# A helical minibinder at the surface of archease

A proline sits beside an arginine in a short helical stretch of archease from Candidatus Thermoplasmatota, presenting a compact nonpolar ring next to a long, positively charged side chain. This pair marks one end of the site addressed here by a 66-residue minibinder. All structures and binding effects below come from model predictions, and experiments might show something different.

Target sequence: MGMRPRYKILEHTADVGIEVEEEGLERALETAVLAMFDLMLDLEKVEPKEERVVEVGGEDLGDLVVSLLEEFLFLLDTEGFVPREVRVLELSLDPPRVRVMARGERADPRRHGIHLEVKAVTRHMLEVDPRGRLRILFDV

Starting binder sequence: PTLAERIAALEASLNEQLRPTRIGYFQALWKSDGGDEETERIYQDFLAKVKPIMEDFARKLAAILQ

Modelled complex:
């Protein structure tokens, strides 16, 4: 189903960001990945055709969140992959590590309505609550 | 420069190459009529441009970490 992720858009100076509130950290991570892409394109137009498995670690939860989002930006830059669905397969808090499965497809700028570039995930004003609240700013 | 500074500079150089390469790929797709064969050719050209960028990054990183 083409459900859109639940998040609030943040605008602060020249930056754009998201605020995510979910039931638990796993859901929040899933939503954060999808929200980042929903800023860039029409996420509902992406089809879940191809699978990717992503595993990242971090020094703490904030670093883990940034690393996960950056890994998806890396997939876009090296493979043209855009996720439609994200599911956490494994999450560890000590040490911080997450493994996710994503289903999506190759980016199609016209069909997907690509309209915003996220250059980087920032740590500026980063907030990560393990109960499922995230606040993340992007360099656009 | 410190090890960390050398790695950060290498990552910045990587991003300076990857981002325009992906933008070029998107531009080629915008110009295409969307035929399956042309779309696949454009994608393979994109991958072919990414590959040497990633190989160069890997070599330089390995040299820094020795």
């Amino acid at each position: 189903m083409g459900m859109r992720p639940r998040y609030k858009i943040l605008e602060h100076t020249a930056d754009v960001g998201i605020e995510v509130e979910e039931e638990g950290l796993e859901r929040a991570l899933e939503t954060a990945v999808l929200a980042m892409f929903d800023l860039m394109l029409d996420l509902e137009k992406v089809e879940p055709k191809e699978e990717r498995v992503v595993e990242v670690g971090g020094e703490d939860l904030g670093d883990l969140v940034v690393s996960l989002l950056e890994e998806f930006l890396f997939l876009l830059d090296t493979e043209g992959f855009v996720p439609r669905e994200v599911r956490v397969l494994e999450l560890s808090l000590d040490p911080p590590r997450v493994r996710v499965m994503a289903r999506g497809e190759r980016a199609d700028p016209r069909r997907h309505g690509i309209h915003l570039e996220v250059k980087a995930v920032t740590r500026h004003m980063l907030e990560v609550d393990p109960r499922g609240r995230l606040r993340i700013l992007f360099d656009v | 420069p410190t090890l960390a500074e050398r790695i950060a500079a290498l990552e910045a150089s990587l991003n300076e190459q990857l981002r325009p390469t992906r933008i070029g790929y998107f531009q080629a797709l915008w110009k295409s009529d969307g035929g399956d064969e042309e779309t696949e050719r454009i994608y393979q050209d994109f991958l072919a441009k990414v590959k040497p960028i990633m190989e160069d990054f890997a070599r330089k990183l390995a040299a820094i970490l020795q």

In the starting complex, the binder's first helix lays F26, L29 and W30 against the target's P109, while binder R22 forms salt bridges with target D77 and E117. From the second helix, E40 and Y43 meet target R106. At the other end of the site, binder L18, F46, V50 and M54 cover the target helix bearing F74, T78 and E79. Each candidate makes replacements in the best design so far and is compared with it.

## 1. F26W + K31A

With F26W + K31A, the candidate ranks far worse. The larger ring at binder position 26, in the first helix, keeps phenylalanine's contacts with target A107, P109 and I114 and extends to L76. Position 31 only grazes target R110, whether lysine or alanine, and binder R22 stops packing against target D77. These modest shifts do not account for so large a drop. The starting design stays.

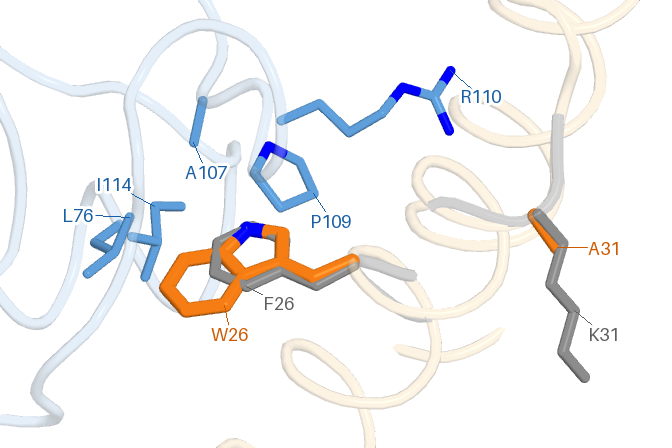
F26W + K31A near target L76, A107, P109, R110 and I114, with old side chains in gray, new ones in orange and target residues in blue. In every panel, a dashed line is a polar contact in that particular model; the text follows the consensus of the predictions, so the two can differ.

## 2. F26W + T39D

F26W + T39D increases predicted affinity by a wide margin. Tryptophan again adds target L76 to the nonpolar group around it. In the second helix, T39 has no stable partner, whereas aspartate forms a salt bridge with target R110. Binder L29 also comes to rest against that arginine, while W30 loses its backbone hydrogen bond to it.

Pairing a carboxylate with the arginine is a plausible source of the gain, though this candidate differs from the previous one at both 31 and 39, so no single replacement is isolated. Both replacements are carried forward.

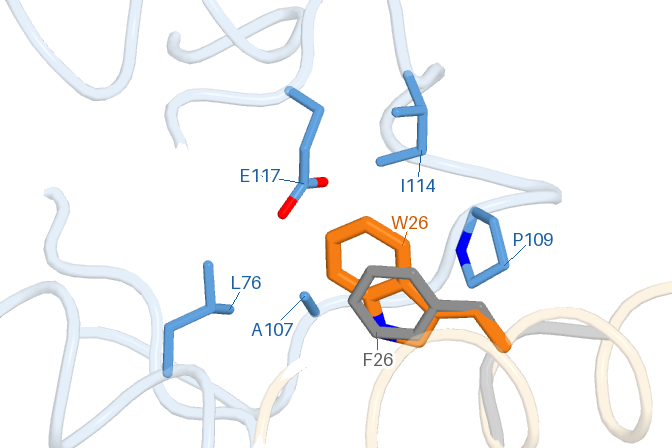
F26W with target L76, A107, P109, I114 and E117.

## 3. Y25W + W30E

Y25W + W30E leaves the ranking about the same. In the first helix, Y25 only brushes target R106 and A107, while tryptophan packs against both and against G80. Glutamate at binder position 30 keeps the contact with target P109 but gives up tryptophan's packing on R110. The two effects may cancel, or both may be small. Neither replacement is kept.

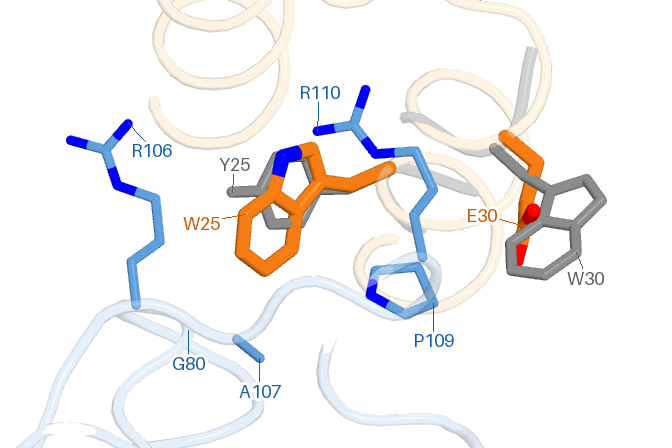
Y25W + W30E with target G80, R106, A107, P109 and R110.

## 4. K31A + Q44A

Predicted affinity is essentially unchanged by K31A + Q44A. Neither position, one in each binder helix, holds a lasting contact with the target before or after. Since K31A is tolerated here, the first candidate's drop is hard to blame on a general need for that lysine. The best design so far is unchanged.

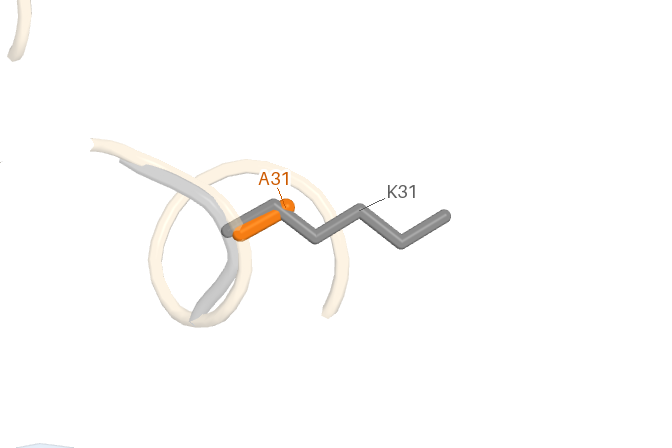
K31A, with no target residue near enough to be drawn.

## 5. L29Y + F46H

The L29Y + F46H candidate ranks far worse. Binder L29 normally packs against target P109 and R110 and makes a backbone hydrogen bond to R110, while F46 covers target T78 and E79. The variant cannot be placed reliably on the target, so its contacts are unknown. A bulkier ring at 29 and a smaller, more polar ring at 46 could disturb separate parts of the interface. The pair is discarded.

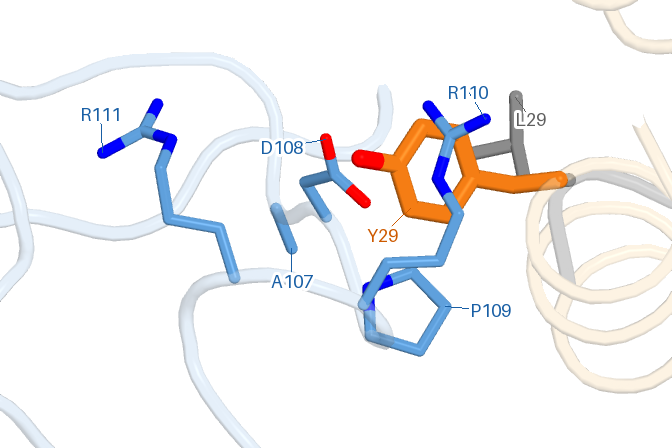
L29Y, laid onto the earlier design's pose, with target A107, D108, P109, R110 and R111.

## 6. W26M + E40Y

W26M + E40Y is predicted to weaken binding severely. Methionine replaces the broad ring lying on target L76, A107, P109 and I114 with a flexible chain. Tyrosine removes the charge that binder E40 pairs with target R106. No dependable binding arrangement emerges, and either change could be responsible. W26 and E40 stay.

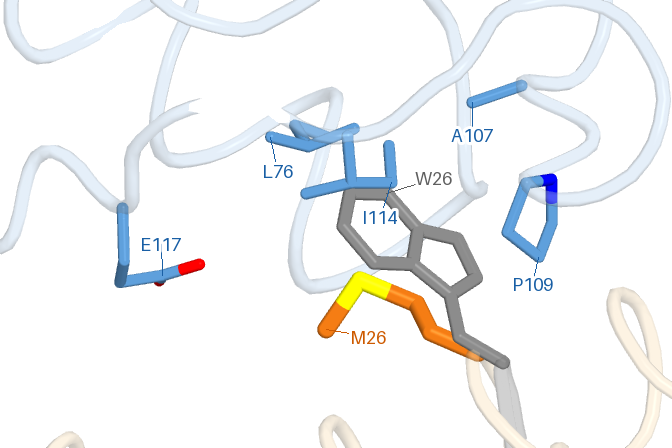
W26M, overlaid on the earlier design's pose, with target L76, A107, P109, I114 and E117.

## 7. W30E + P52V

With W30E + P52V, predicted affinity increases. As before, glutamate at binder position 30 touches target P109 but no longer packs on R110. Position 52 makes no consistent target contact as either proline or valine.

The contacts alone do not explain the gain. Removing a proline may steady the second helix by restoring a backbone hydrogen-bond donor, and an acid may suit the neighborhood of the target's arginine. Neither idea is tested alone. This candidate becomes the best design so far.

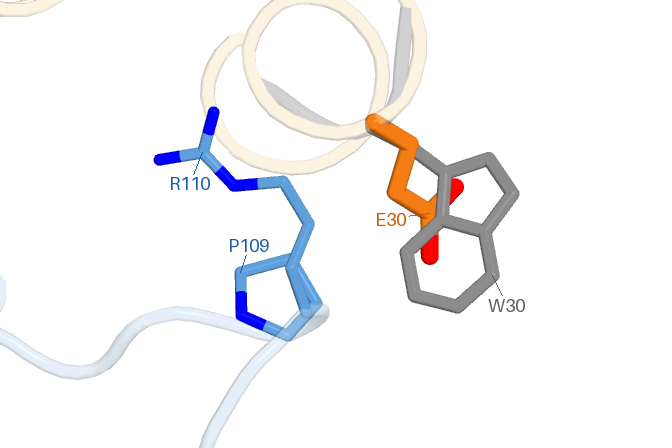
W30E with target P109 and R110.

## 8. W26K + A48S

A large fall in predicted affinity follows W26K + A48S. Lysine at binder position 26 still reaches target P109 and I114 but loses L76 and A107. Position 48, in the second helix, stays clear of the target in both forms. The likelier cause is a narrow, charged side chain on a nonpolar patch suited to a ring, although serine may also make the helix less stable. Both replacements are dropped.

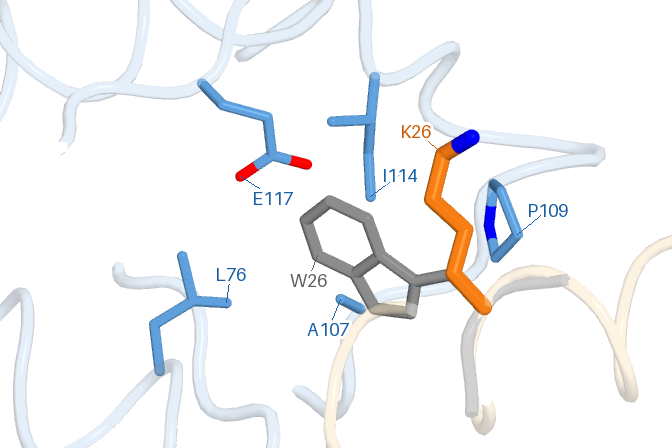
W26K with target L76, A107, P109, I114 and E117.

## 9. L29Y + E30L

L29Y + E30L ranks worse. Tyrosine at binder position 29 packs on target D108 and P109, giving up both the packing and the backbone hydrogen bond that leucine has with R110. Leucine at 30 touches target P109 just as glutamate does, but without the charge. Binder Y25 gains a hydrogen bond to the backbone of target A107, which evidently does not compensate. Both L29Y candidates lose ground, suggesting that leucine fits better beside the arginine. L29 and E30 remain.

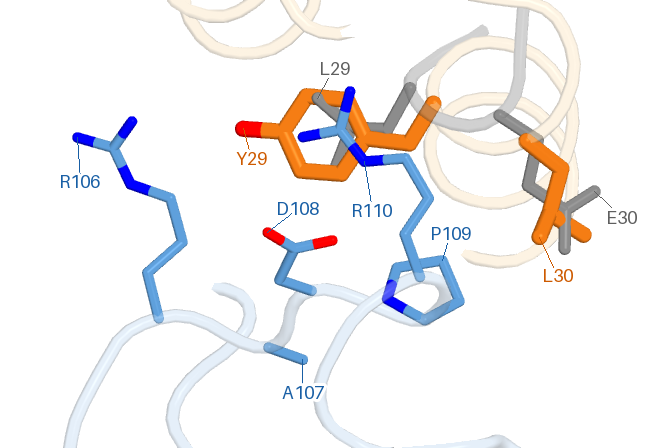
L29Y + E30L with target R106, A107, D108, P109 and R110.

## 10. I23F + F46W

I23F + F46W makes no appreciable difference to the ranking. In the first helix, phenylalanine at 23 packs on target E117, which isoleucine only skims. Tryptophan at 46 spreads from target T78 and E79 onto D77 and G80. Binder L18 also reaches target D77, while W26 loses L76. The added packing is mostly against acidic residues, where a ring probably earns little. The candidate is not adopted.

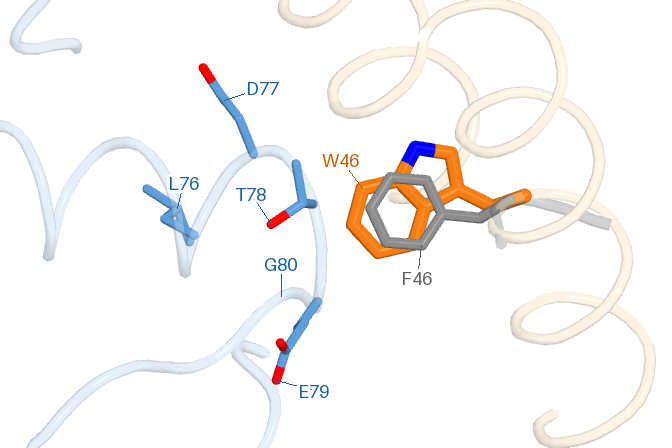
F46W with target L76, D77, T78, E79 and G80.

## 11. Y25R + L29A

For Y25R + L29A, predicted affinity decreases sharply. The model finds no convincing placement, so any explanation rests on the earlier contacts. Alanine removes most of the side chain that covers target P109 and R110. Arginine at 25 introduces a positive charge where tyrosine lightly touches target R106 and A107, and it may be repelled by R106. Neither is retained.

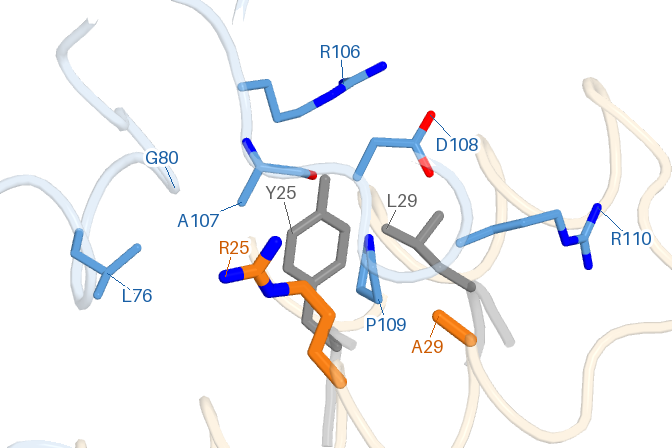
Y25R + L29A, laid onto the earlier design's pose, with target L76, G80, R106, A107, D108, P109 and R110.

## 12. L18Y + E30K

L18Y + E30K is predicted to weaken binding greatly. Binder L18 sits against target F74 and T78, where tyrosine may be too bulky. Lysine reverses the charge at binder position 30, which lies on target P109 next to the positive R110. The complex is too uncertain to show whether crowding or repulsion matters more. The best design so far stands.

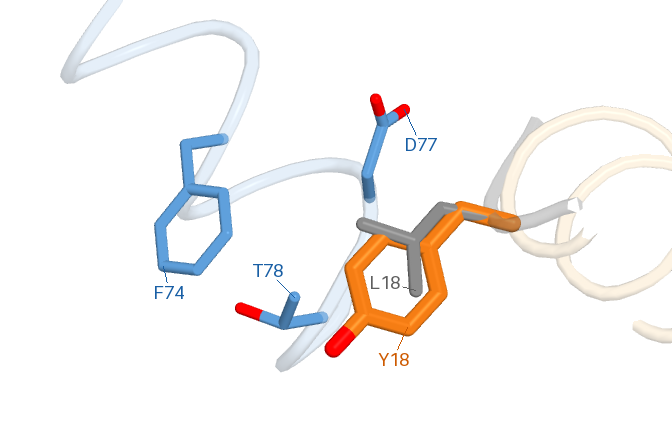
L18Y, overlaid on the earlier design's pose, with target F74, D77 and T78.

## 13. R19Y + Y43Q

The candidate carrying R19Y + Y43Q ranks worse. In the first helix, R19 by now rests on target K119, and tyrosine there adds E117. In the second helix, Y43 packs on target E79 and R106 and hydrogen-bonds to the E79 backbone. Glutamine keeps the R106 packing and hydrogen-bonds to that arginine, but lets go of E79.

Binder L18 gains target D77, and the salt bridge from binder E40 to target R106 disappears. A thinner, polar side chain at 43 may cover the arginine less well, though R19Y could contribute. Both are set aside.

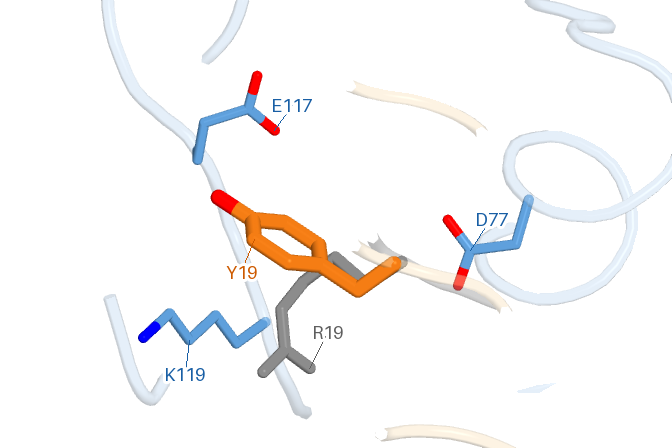
R19Y with target D77, E117 and K119.

## 14. E30D + Y43S

Predicted affinity decreases with E30D + Y43S. Aspartate preserves both the charge at binder position 30 and the contact with target P109. Serine at 43 is too short to do tyrosine's work: it loses target E79 and scarcely reaches R106, whose salt bridge to binder E40 is again absent. Position 43 is therefore the more probable cause. The candidate goes no further.

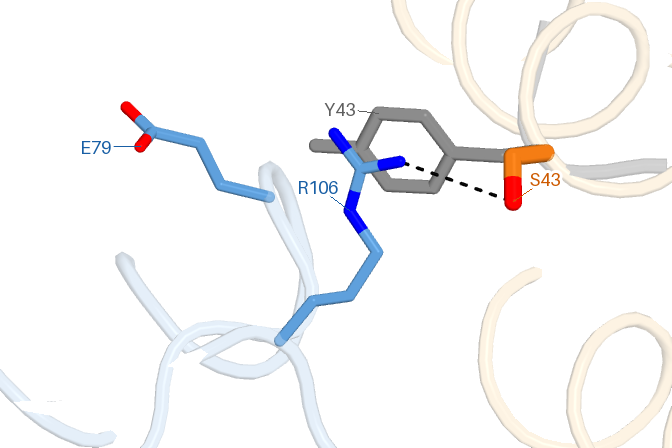
Y43S with target E79 and R106.

## 15. S32A + Y43L

S32A + Y43L ranks about level with the best design so far. Binder position 32, in a loop, only grazes target R110 in either form. Leucine at 43 packs on target R106, as binder Y25 now does too. The contacts with target E79 from position 43 are gone, along with the E40 salt bridge to R106.

The previous two candidates share those losses, so the losses alone seem insufficient to explain a decline. Nonpolar bulk against the arginine is the better inference for what position 43 supplies. Neither replacement is carried forward.

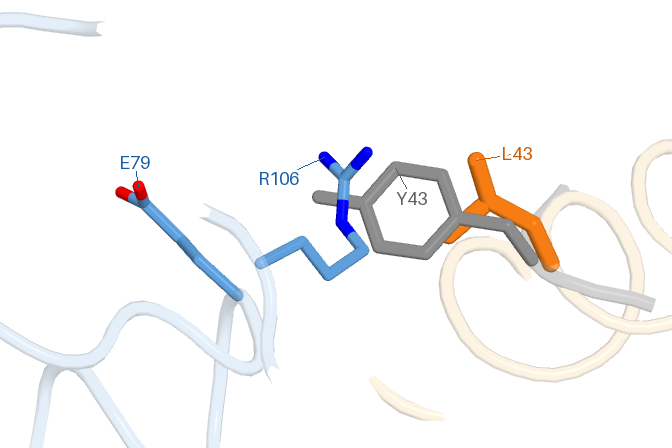
Y43L with target E79 and R106.

## 16. W26Y + Y43F

W26Y + Y43F is predicted to leave binding much as it is. Tyrosine at binder position 26 covers target A107, P109 and I114 but not L76. Phenylalanine at 43 keeps target R106 and releases E79. Elsewhere, binder L18 gains target D77 as R22 stops packing on it, Y25 hydrogen-bonds to the backbone of target A107, and L29 reaches target D108. Another aromatic ring appears adequate at each position, even without the L76 contact or the hydrogen bond to E79. W26 and Y43 are retained.

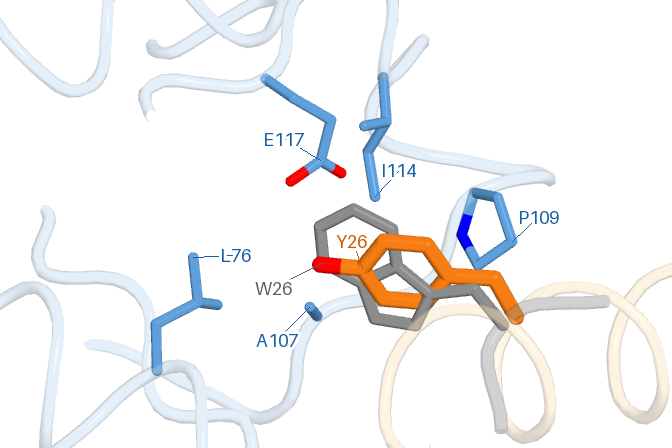
W26Y with target L76, A107, P109, I114 and E117.

## The resulting design

The best design overall is candidate 7, which carries F26W + W30E + T39D + P52V. It ranks far better than the starting binder, and its interface is predicted with confidence.

Final binder sequence: PTLAERIAALEASLNEQLRPTRIGYWQALEKSDGGDEEDERIYQDFLAKVKVIMEDFARKLAAILQ

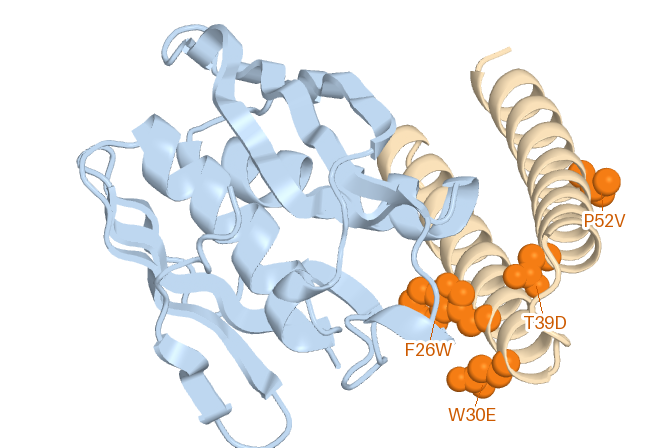
The whole final complex, with the target in pale blue, the binder in pale orange and side chains that differ from the start as orange spheres.

## What this target wants

Because replacements come in pairs, these preferences are inferences. The predictions favor an aromatic ring at binder position 26, over target A107, P109 and I114, with leucine at 29 against target P109 and R110. They favor acids near the target's arginines: binder D39 pairs with R110, E30 lies close by, and E40 pairs with R106, although that bridge can be lost without evident cost. Binder position 43 wants a sizeable hydrophobic side chain against target R106, and tyrosine, phenylalanine and leucine all serve.

At the other end, binder L18, F46, V50 and M54 cover target F74, T78 and E79, with tryptophan also tolerated at 46. Binder R22 bridges target D77 and E117. Positions 22, 50 and 54 are never varied, so their value rests on the modelled contacts alone.

The predictions argue against new positive charges at binder positions 25, 26 and 30, against tyrosine or alanine at 29, and against serine or glutamine at 43. Methionine at 26, tyrosine at 18 or 40 and histidine at 46 also call for caution, as each appears only in a candidate that ranks far worse. Larger rings at 23, 25 and 46 add contact but bring no evident predicted gain.